The starting design is a nanobody directed at FeoA, a bacterial protein of ferrous iron transport.

Target sequence: MIFRSRRAAKALAHHEHEIGCTSLCCAKSGQSLCVTRLCGGANECAKLRELGVREGALVTVLQHGTPILIRIDGARFGIGQSAAENVLCDVIG

Starting nanobody: QVQLQESGGGLVQAGGSLRLSCAASGSISGINFMTWYRQAPGKQREWVATMNSEGRTLYASSVEGRFTLSRDNAKNTVYLQMNSLKPEDTAVYYCNLLIGGRHYWGQGTQVTVSS

Co-folded model of the target and the binder:
């Protein structure tokens, strides 16, 4: 782009780099997350979805660790490390 | 592709209200998340609020109780009702939609709250 100003370039780079991705196992206490994908096997994903850990879930991380303690829709869950590694999230806050 | 257009920003006195709109156009195949962010001069972008496809919401603590997300699926439009506005809410507000694994951004709309 021959007309791209420094301000416009900075704004575009800012937007591109600021939606963080993480697996649930790497999320920190106090973060709010959006679940974007479950990458585990079919049976594991079905169990997670029954708990409410599904694509589209809004998650609050209550305590980082093994297990990671999260809240979805007022309910609290401990999610083990191997399951949490297969839950991909965007970090929203 | 998908294009987002924010609107509804402007100048308002403290204690006042504004409603921001984010209209999506193009090939839309389901919106996973609808998020508002804001950025004040000299500050990092701050998350404001998110709604998922089921209508569940989360709000940043600084706006909870004052701001309300809503949507009109027929118009592919997300709204942010902002009440009890404070000078600290002054920022450019950006809409972000997650569609098909991709984040789409609007251009931003300026909100200025005078004391």
């Amino acid at each position: 782009m021959i007309f791209r100003s420094r301000r416009a370039a900075k704004a575009l780079a800012h937007h591109e780099h600021e939606i963080g991705c993480t697996s649930l196992c790497c999320a920190k206490s106090g973060q709010s997350l959006c679940v974007t994908r479950l990458c585990g096997g079919a049976n594991e994903c079905a169990k997670l979805r029954e708990l409410g850990v599904r694509e589209g879930a809004l998650v609050t991380v209550l305590q980082h660790g093994t297990p990671i303690l999260i809240r979805i829709d007022g309910a609290r869950f401990g999610i083990g490390q191997s399951a949490a590694e297969n839950v991909l999230c965007d970090v929203i806050g | 592709q998908v294009q987002l257009q924010e609107s509804g920003g402007g100048l308002v006195q403290a204690g006042g209200s504004l409603r921001l709109s984010c209209a999506a156009s193009g090939s839309i195949s389901g919106i996973n998340f609808m998020t508002w962010y804001r950025q004040a001069p000299g500050k990092q972008r701050e998350w404001v609020a998110t709604m998922n496809s089921e209508g569940r919401t989360l709000y940043a603590s600084s706006v909870e109780g004052r701001f309300t997300l809503s949507r009109d699926n027929a118009k592919n439009t997300v709204y942010l009702q902002m009440n009890s506005l404070k000078p600290e809410d002054t920022a450019v507000y950006y809409c972000n939609l997650l569609i098909g694994g991709r984040h789409y951004w609007g251009q931003g709309t300026q909100v200025t709250v005078s004391s």

Both chains are numbered sequentially, without an antibody numbering scheme. All structures and binding effects here are model predictions, and experiments might show otherwise.

The nanobody sits against the target's strands and neighbouring loops. Its F33 lies on target C34, V35, G56 and L58, while T50 and framework W47 meet target I92. In CDR2, N52 hydrogen-bonds to the backbone of target G56, and E54 and R56 form salt bridges with target R54 and D73. In CDR3, H103 hydrogen-bonds to target D90. Other framework residues reach target H15, E18 and I19. Each candidate is compared with the parent sequence, the best design up to that point.

## Candidate 1: T50V

Modeling suggests that, upon T50V, the binder loses affinity for the target. In the parent sequence, this CDR2 threonine rests against target I92. Valine has nearly the same shape and might seem a natural partner for isoleucine, but the complex can no longer be modelled reliably, so contacts do not explain the loss. The change is dropped.

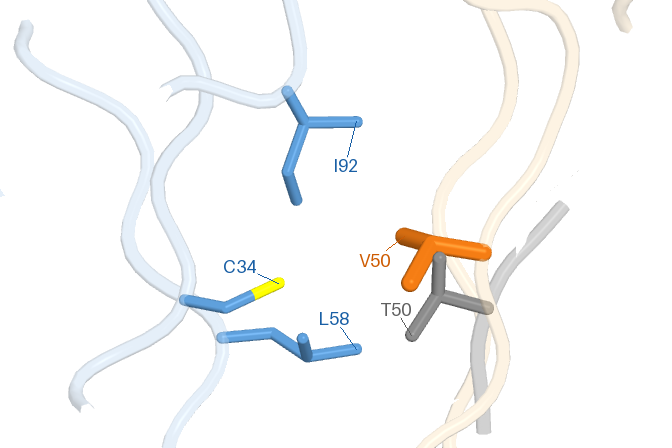
T50V near target C34, L58 and I92, with the old side chain gray, the new one orange and target residues blue. Dashes in these pictures mark polar contacts in a single prediction; the text counts only contacts that most of the models share.

## Candidate 2: T50S/E54G

What is modeled here is T50S/E54G, and it appears to impair binding severely. Serine lacks a methyl group that threonine can offer target I92, and glycine cannot form the salt bridge to target R54. Either loss could matter, and no dependable pose emerges. Neither change is kept.

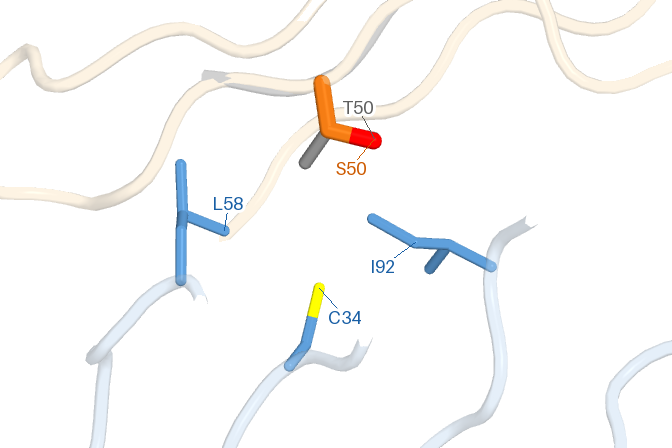
T50S, laid onto the earlier pose, near target C34, L58 and I92.

## Candidate 3: F33V/T57S

For F33V/T57S, predicted affinity falls far below that of the parent sequence, which stays in place. The binder's F33 covers target C34, V35, G56 and L58, whereas T57 only grazes target L58. Valine is probably too small to replace the ring, although the paired changes and an uncertain pose leave this unproven.

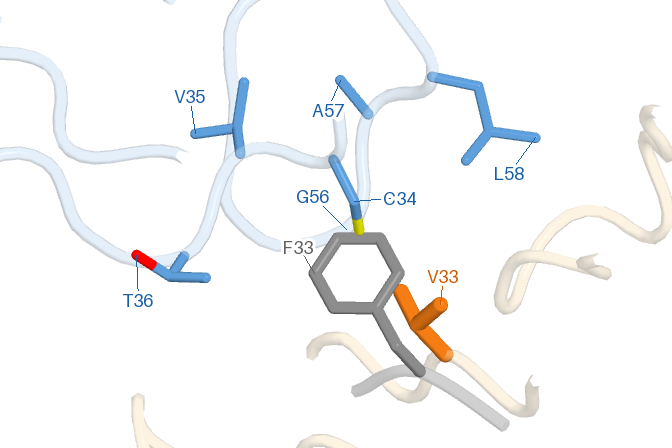
F33V beside target C34, V35, G56 and L58.

## Candidate 4: F33Y/T50A

Upon F33Y/T50A, the binder is predicted to gain affinity. The ring at position 33 keeps target C34, trades V35, G56 and L58 for D90 and I92, and hydrogen-bonds to D90, as a tyrosine hydroxyl readily can. The smaller A50 only brushes target L58 and I92, and framework Y37 gains a hydrogen bond to the I92 backbone. The new polar contacts plausibly help, and this pair becomes the parent sequence.

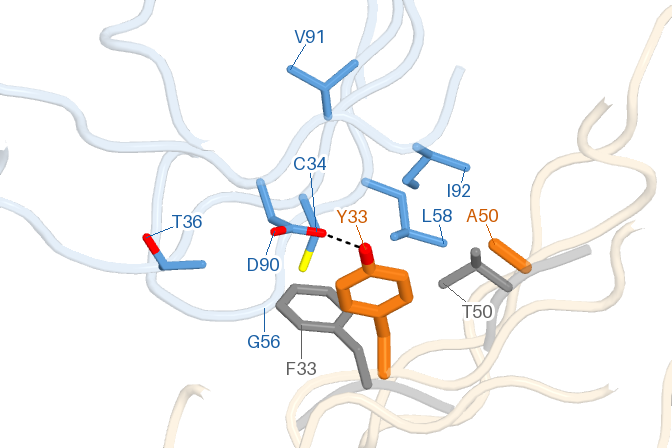
F33Y/T50A among target C34, L58, D90 and I92.

## Candidate 5: R56H/L58Y

The modeled pair R56H/L58Y appears to weaken binding greatly and is discarded. Histidine is shorter than arginine and mostly neutral, a poor substitute in the salt bridge to target D73. Tyrosine adds bulk where the binder's L58 meets the target's own L58. With no settled pose, both explanations remain inferences.

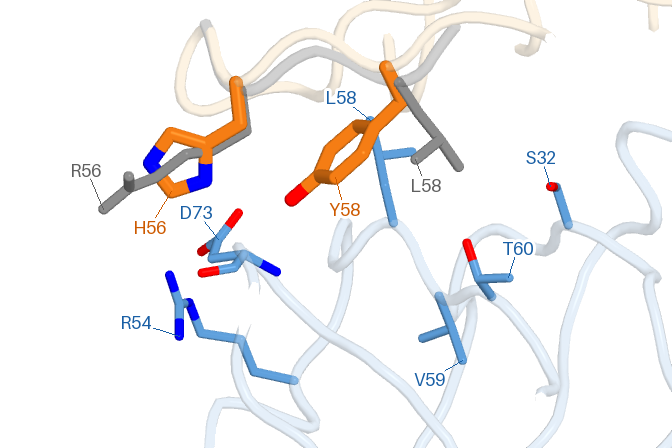
R56H/L58Y, laid onto the earlier pose, near target R54, L58, T60 and D73.

## Candidate 6: Y33I/N52E

With Y33I/N52E, computed affinity drops sharply and the binder's placement becomes uncertain. Isoleucine has neither the ring that covers target C34 nor the hydroxyl that reaches D90. Glutamate replaces the neutral amide bonded to the target G56 backbone with a longer, charged group beside hydrophobic L58. The parent sequence stands.

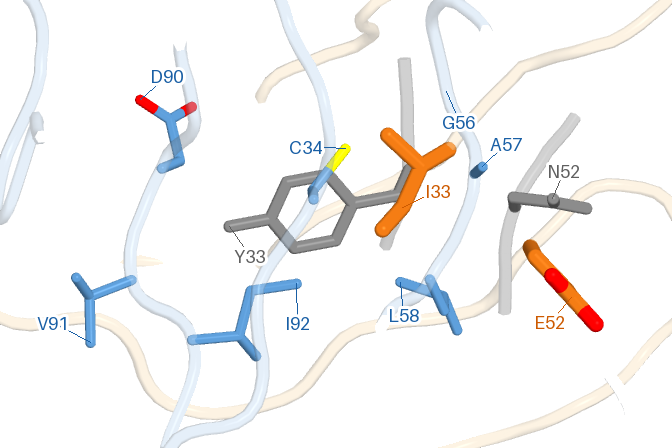
Y33I/N52E near target C34, G56, L58 and D90.

## Candidate 7: L58D/H103L

Modeling suggests that L58D/H103L costs the binder much of its affinity, and it is set aside. Aspartate would put a charge against the target's hydrophobic L58, while leucine cannot make the hydrogen bond from position 103 to target D90. No reliable pose shows which matters more.

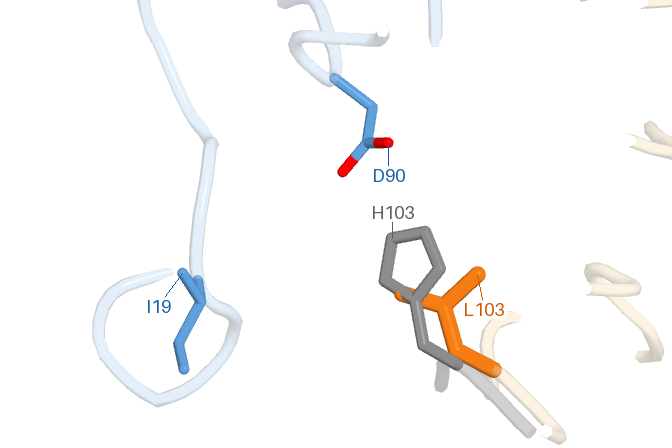
H103L, laid onto the earlier pose, near target I19 and D90.

## Candidate 8: A50T

The reversion A50T appears to leave predicted binding about the same. Threonine fills out the contact with target L58 and I92, which alanine only skims, without evident benefit. This isolates half of candidate 4 and suggests that F33Y supplied that gain. The parent sequence keeps A50.

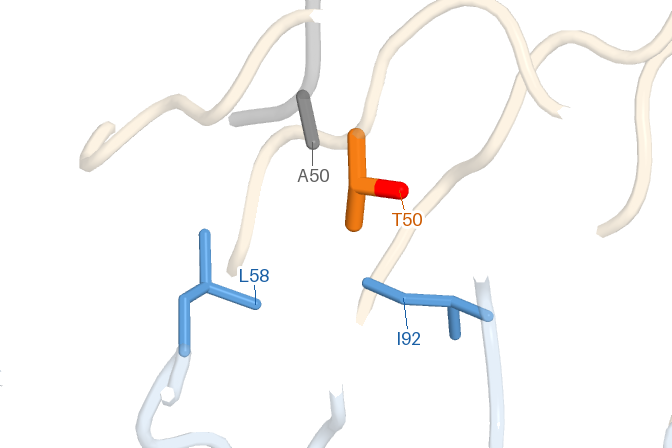
A50T beside target L58 and I92.

## Candidate 9: T57V

For T57V, predicted affinity improves over the parent sequence. Both side chains have only glancing contact with target L58, though the binder's A50 now settles against target I92. The benefit may be indirect, perhaps because valine favors an extended backbone in CDR2, but the contacts say little. V57 is carried forward.

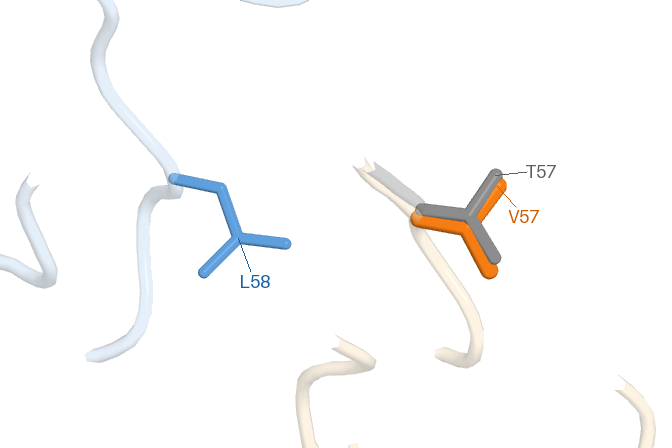
T57V near target L58, with the old binder laid onto the new pose.

## Candidate 10: Y33F/A50T

Upon Y33F/A50T, the modeled binder loses affinity. F33 gives up the hydrogen bond to target D90 and lies on C34, G56 and L58, while T50 touches target L58 and I92. As the pose shifts, Y37 loses its bond to the target I92 backbone and L98 leaves target D90. New contacts from the binder's R45 and W105 to target H17 apparently do not compensate. The pair is not kept.

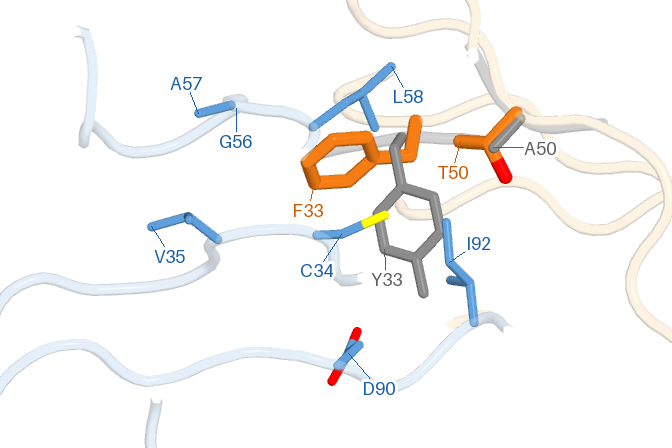
Y33F/A50T among target C34, G56, L58, D90 and I92.

## Candidate 11: N32Y/Y33F

Here the modeled pair is N32Y/Y33F, and it appears to enhance binding. F33 again trades the target D90 bond for a place on C34, G56 and L58. N32 grazed target C34 and G56, whereas Y32 makes no lasting contact. The pose shifts, bringing the binder's I31 onto target E55 and L98 onto target C34.

Y33F thus appears in both a loss and a gain, so its value seems to depend on its neighbours. Y32 may help by reshaping CDR1, though it is not tested alone. This becomes the parent sequence.

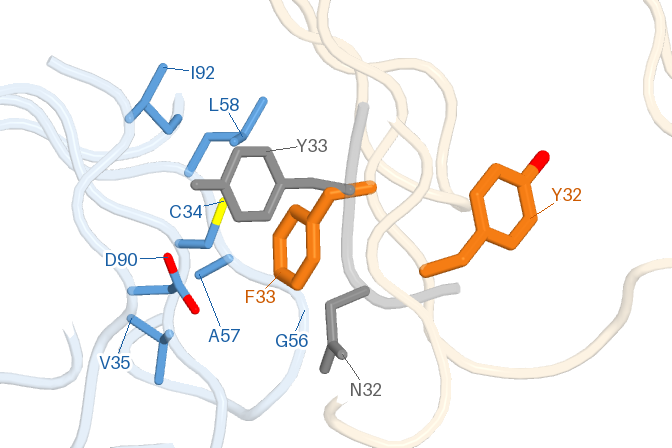
N32Y/Y33F near target C34, G56, L58 and D90.

## Candidate 12: N52K/R56D

Under N52K/R56D, expected affinity is greatly diminished, and no trustworthy pose is found. Lysine is long and charged where the compact N52 reaches the target G56 backbone. Aspartate at position 56 would face target D73 with a like charge, turning attraction into repulsion. Both changes are dropped.

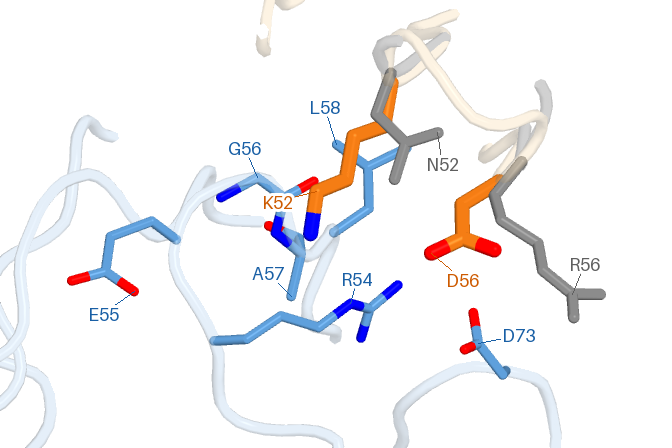
N52K/R56D, laid onto the earlier pose, near target G56, L58 and D73.

## Candidate 13: L58E/H103Y

Modeling suggests a large loss of affinity upon L58E/H103Y, leaving the parent sequence unchanged. Glutamate again brings an acid to target L58. Tyrosine can donate a hydrogen bond, but may be too long for the place histidine occupies between target I19 and D90. The pose is too uncertain to check either idea.

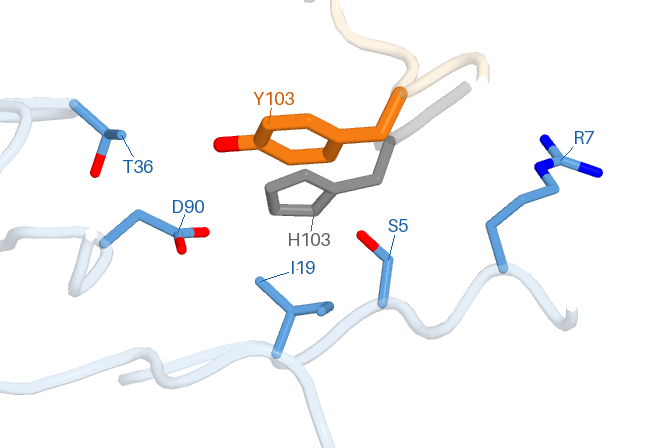
H103Y, laid onto the earlier pose, near target R7, I19 and D90.

## Candidate 14: N52I/R56F

The pair N52I/R56F appears to damage modeled binding badly and is not retained. These hydrophobic side chains can supply neither the hydrogen bond to target G56 nor the salt bridge to target D73. No clear pose forms, which suggests that nonpolar surface cannot stand in for this polar pairing.

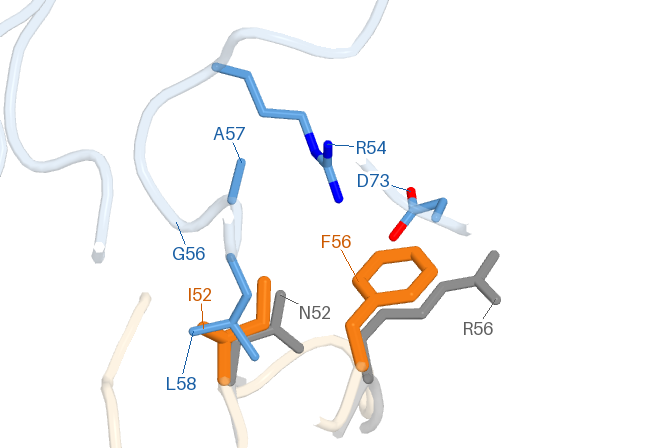
N52I/R56F, laid onto the earlier pose, near target G56, L58 and D73.

## Candidate 15: I31V/E54K

For I31V/E54K, predicted affinity declines from that of the parent sequence. V31 keeps the contact with target E55, but K54 places a positive charge near target R54, where glutamate made a salt bridge. Repulsion is the likelier cause, though it is not isolated. I31 and E54 stay.

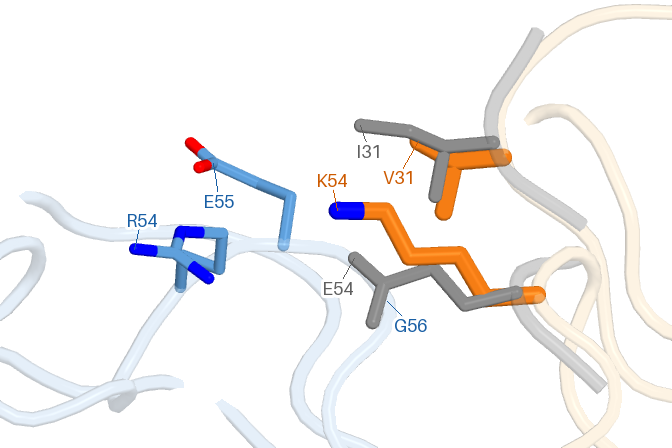
I31V/E54K beside target R54, E55 and G56.

## Candidate 16: M51L/Y104F

Upon M51L/Y104F, the binder roughly retains its predicted affinity. Position 51 only skims target L58 before and after, and position 104 has no persistent contact, which may explain the tolerance. A shift in pose brings framework Y94 onto target L12 and draws A50 off target I92. The parent sequence is kept.

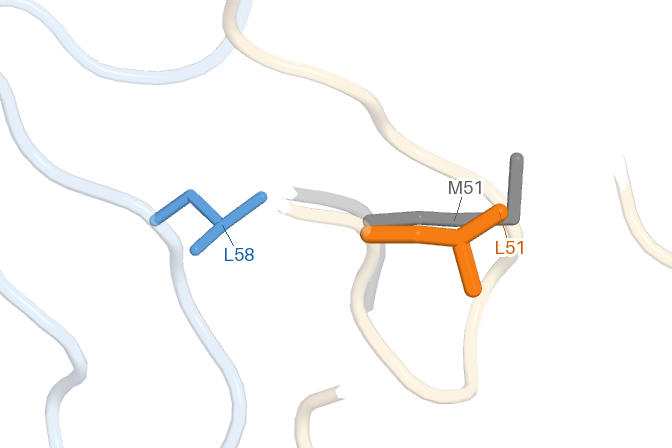
M51L near target L58.

## Candidate 17: T35W/H103F

When T35W/H103F is modeled, binding appears much weaker and the pose is unresolved. The binder's T35 lies just within reach of target I92, where tryptophan may crowd the interface. Phenylalanine keeps a ring at position 103 but cannot hydrogen-bond to target D90. Neither change is carried forward.

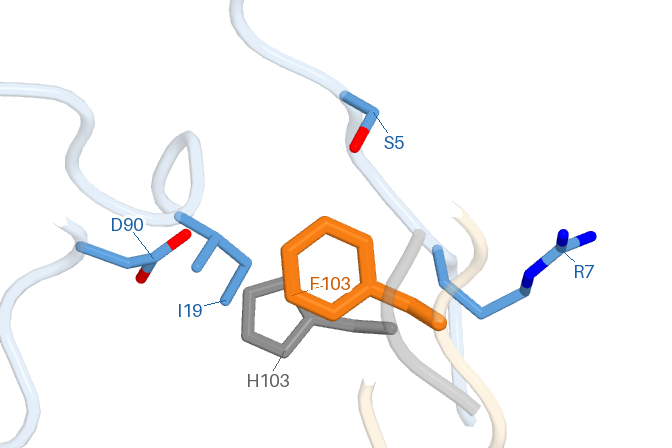
H103F, laid onto the earlier pose, near target R7, I19 and D90.

## Candidate 18: L98I/G101L

With L98I/G101L, computed affinity is far lower, and the pair is discarded. L98 sits against target C34 and D90, which the differently branched isoleucine hardly reaches. L101 gains a contact with target R37 that glycine lacked, but the pose shifts, and both Y37's hydrogen bond and A50's contact with target I92 disappear. The added peripheral contact seems a poor exchange for central ones.

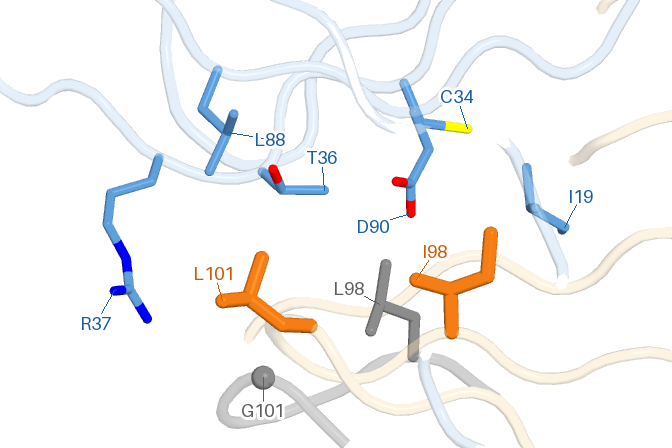
L98I/G101L near target C34, R37 and D90.

## Candidate 19: L58I/R102Y

Modeling suggests that, upon L58I/R102Y, the binder's affinity is about unchanged. Isoleucine preserves the hydrophobic contact with target L58, and Y102 reaches target E18, where arginine had no steady partner. The pose shifts and A50 parts from target I92, so gains and losses may cancel. The parent sequence stands.

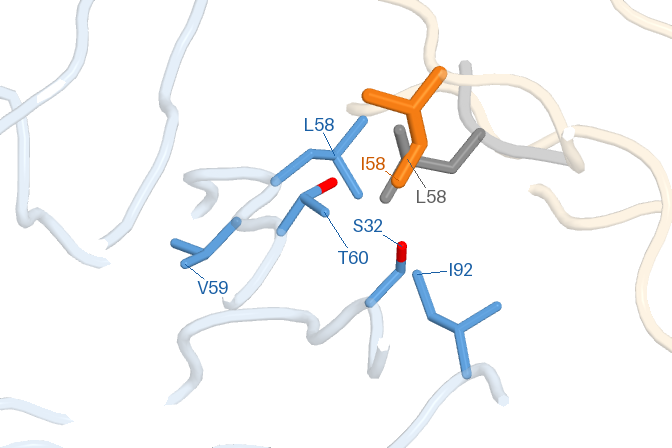
L58I beside target S32, L58, T60 and I92.

## The resulting design

The best design is candidate 11: QVQLQESGGGLVQAGGSLRLSCAASGSISGIYFMTWYRQAPGKQREWVAAMNSEGRVLYASSVEGRFTLSRDNAKNTVYLQMNSLKPEDTAVYYCNLLIGGRHYWGQGTQVTVSS

It differs from the start by N32Y/T50A/T57V, with position 33 back at phenylalanine. Its interface is modelled with confidence, and its predicted binding is far better than at the start.

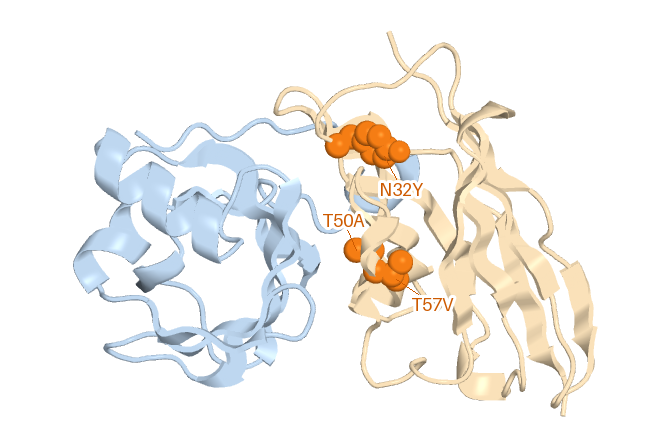
The final complex, with the target pale blue, the binder pale orange and side chains that differ from the start as orange spheres.

## What the target wants

The predictions favor a binder that covers the strand surface around target C34, L58 and I92. They favor an aromatic ring at binder position 33, phenylalanine or tyrosine according to context, with leucine at 98 and leucine or isoleucine at 58. Framework W47 and a small A50 lie against target I92, and Y37 bonds to its backbone. V57, and possibly Y32, seem to help indirectly.

Around this patch, the predictions favor matched polar partners: binder N52 for the target G56 backbone, E54 for R54, R56 for D73 and H103 for D90. Most were changed only in pairs, so their individual weights are uncertain. The changes to avoid appear to be losing the ring at 33, putting valine at 50, placing acids or bulk at 58, adding bulk at 35, reversing either charge pair, and replacing the hydrogen-bonding side chains at 52 and 103.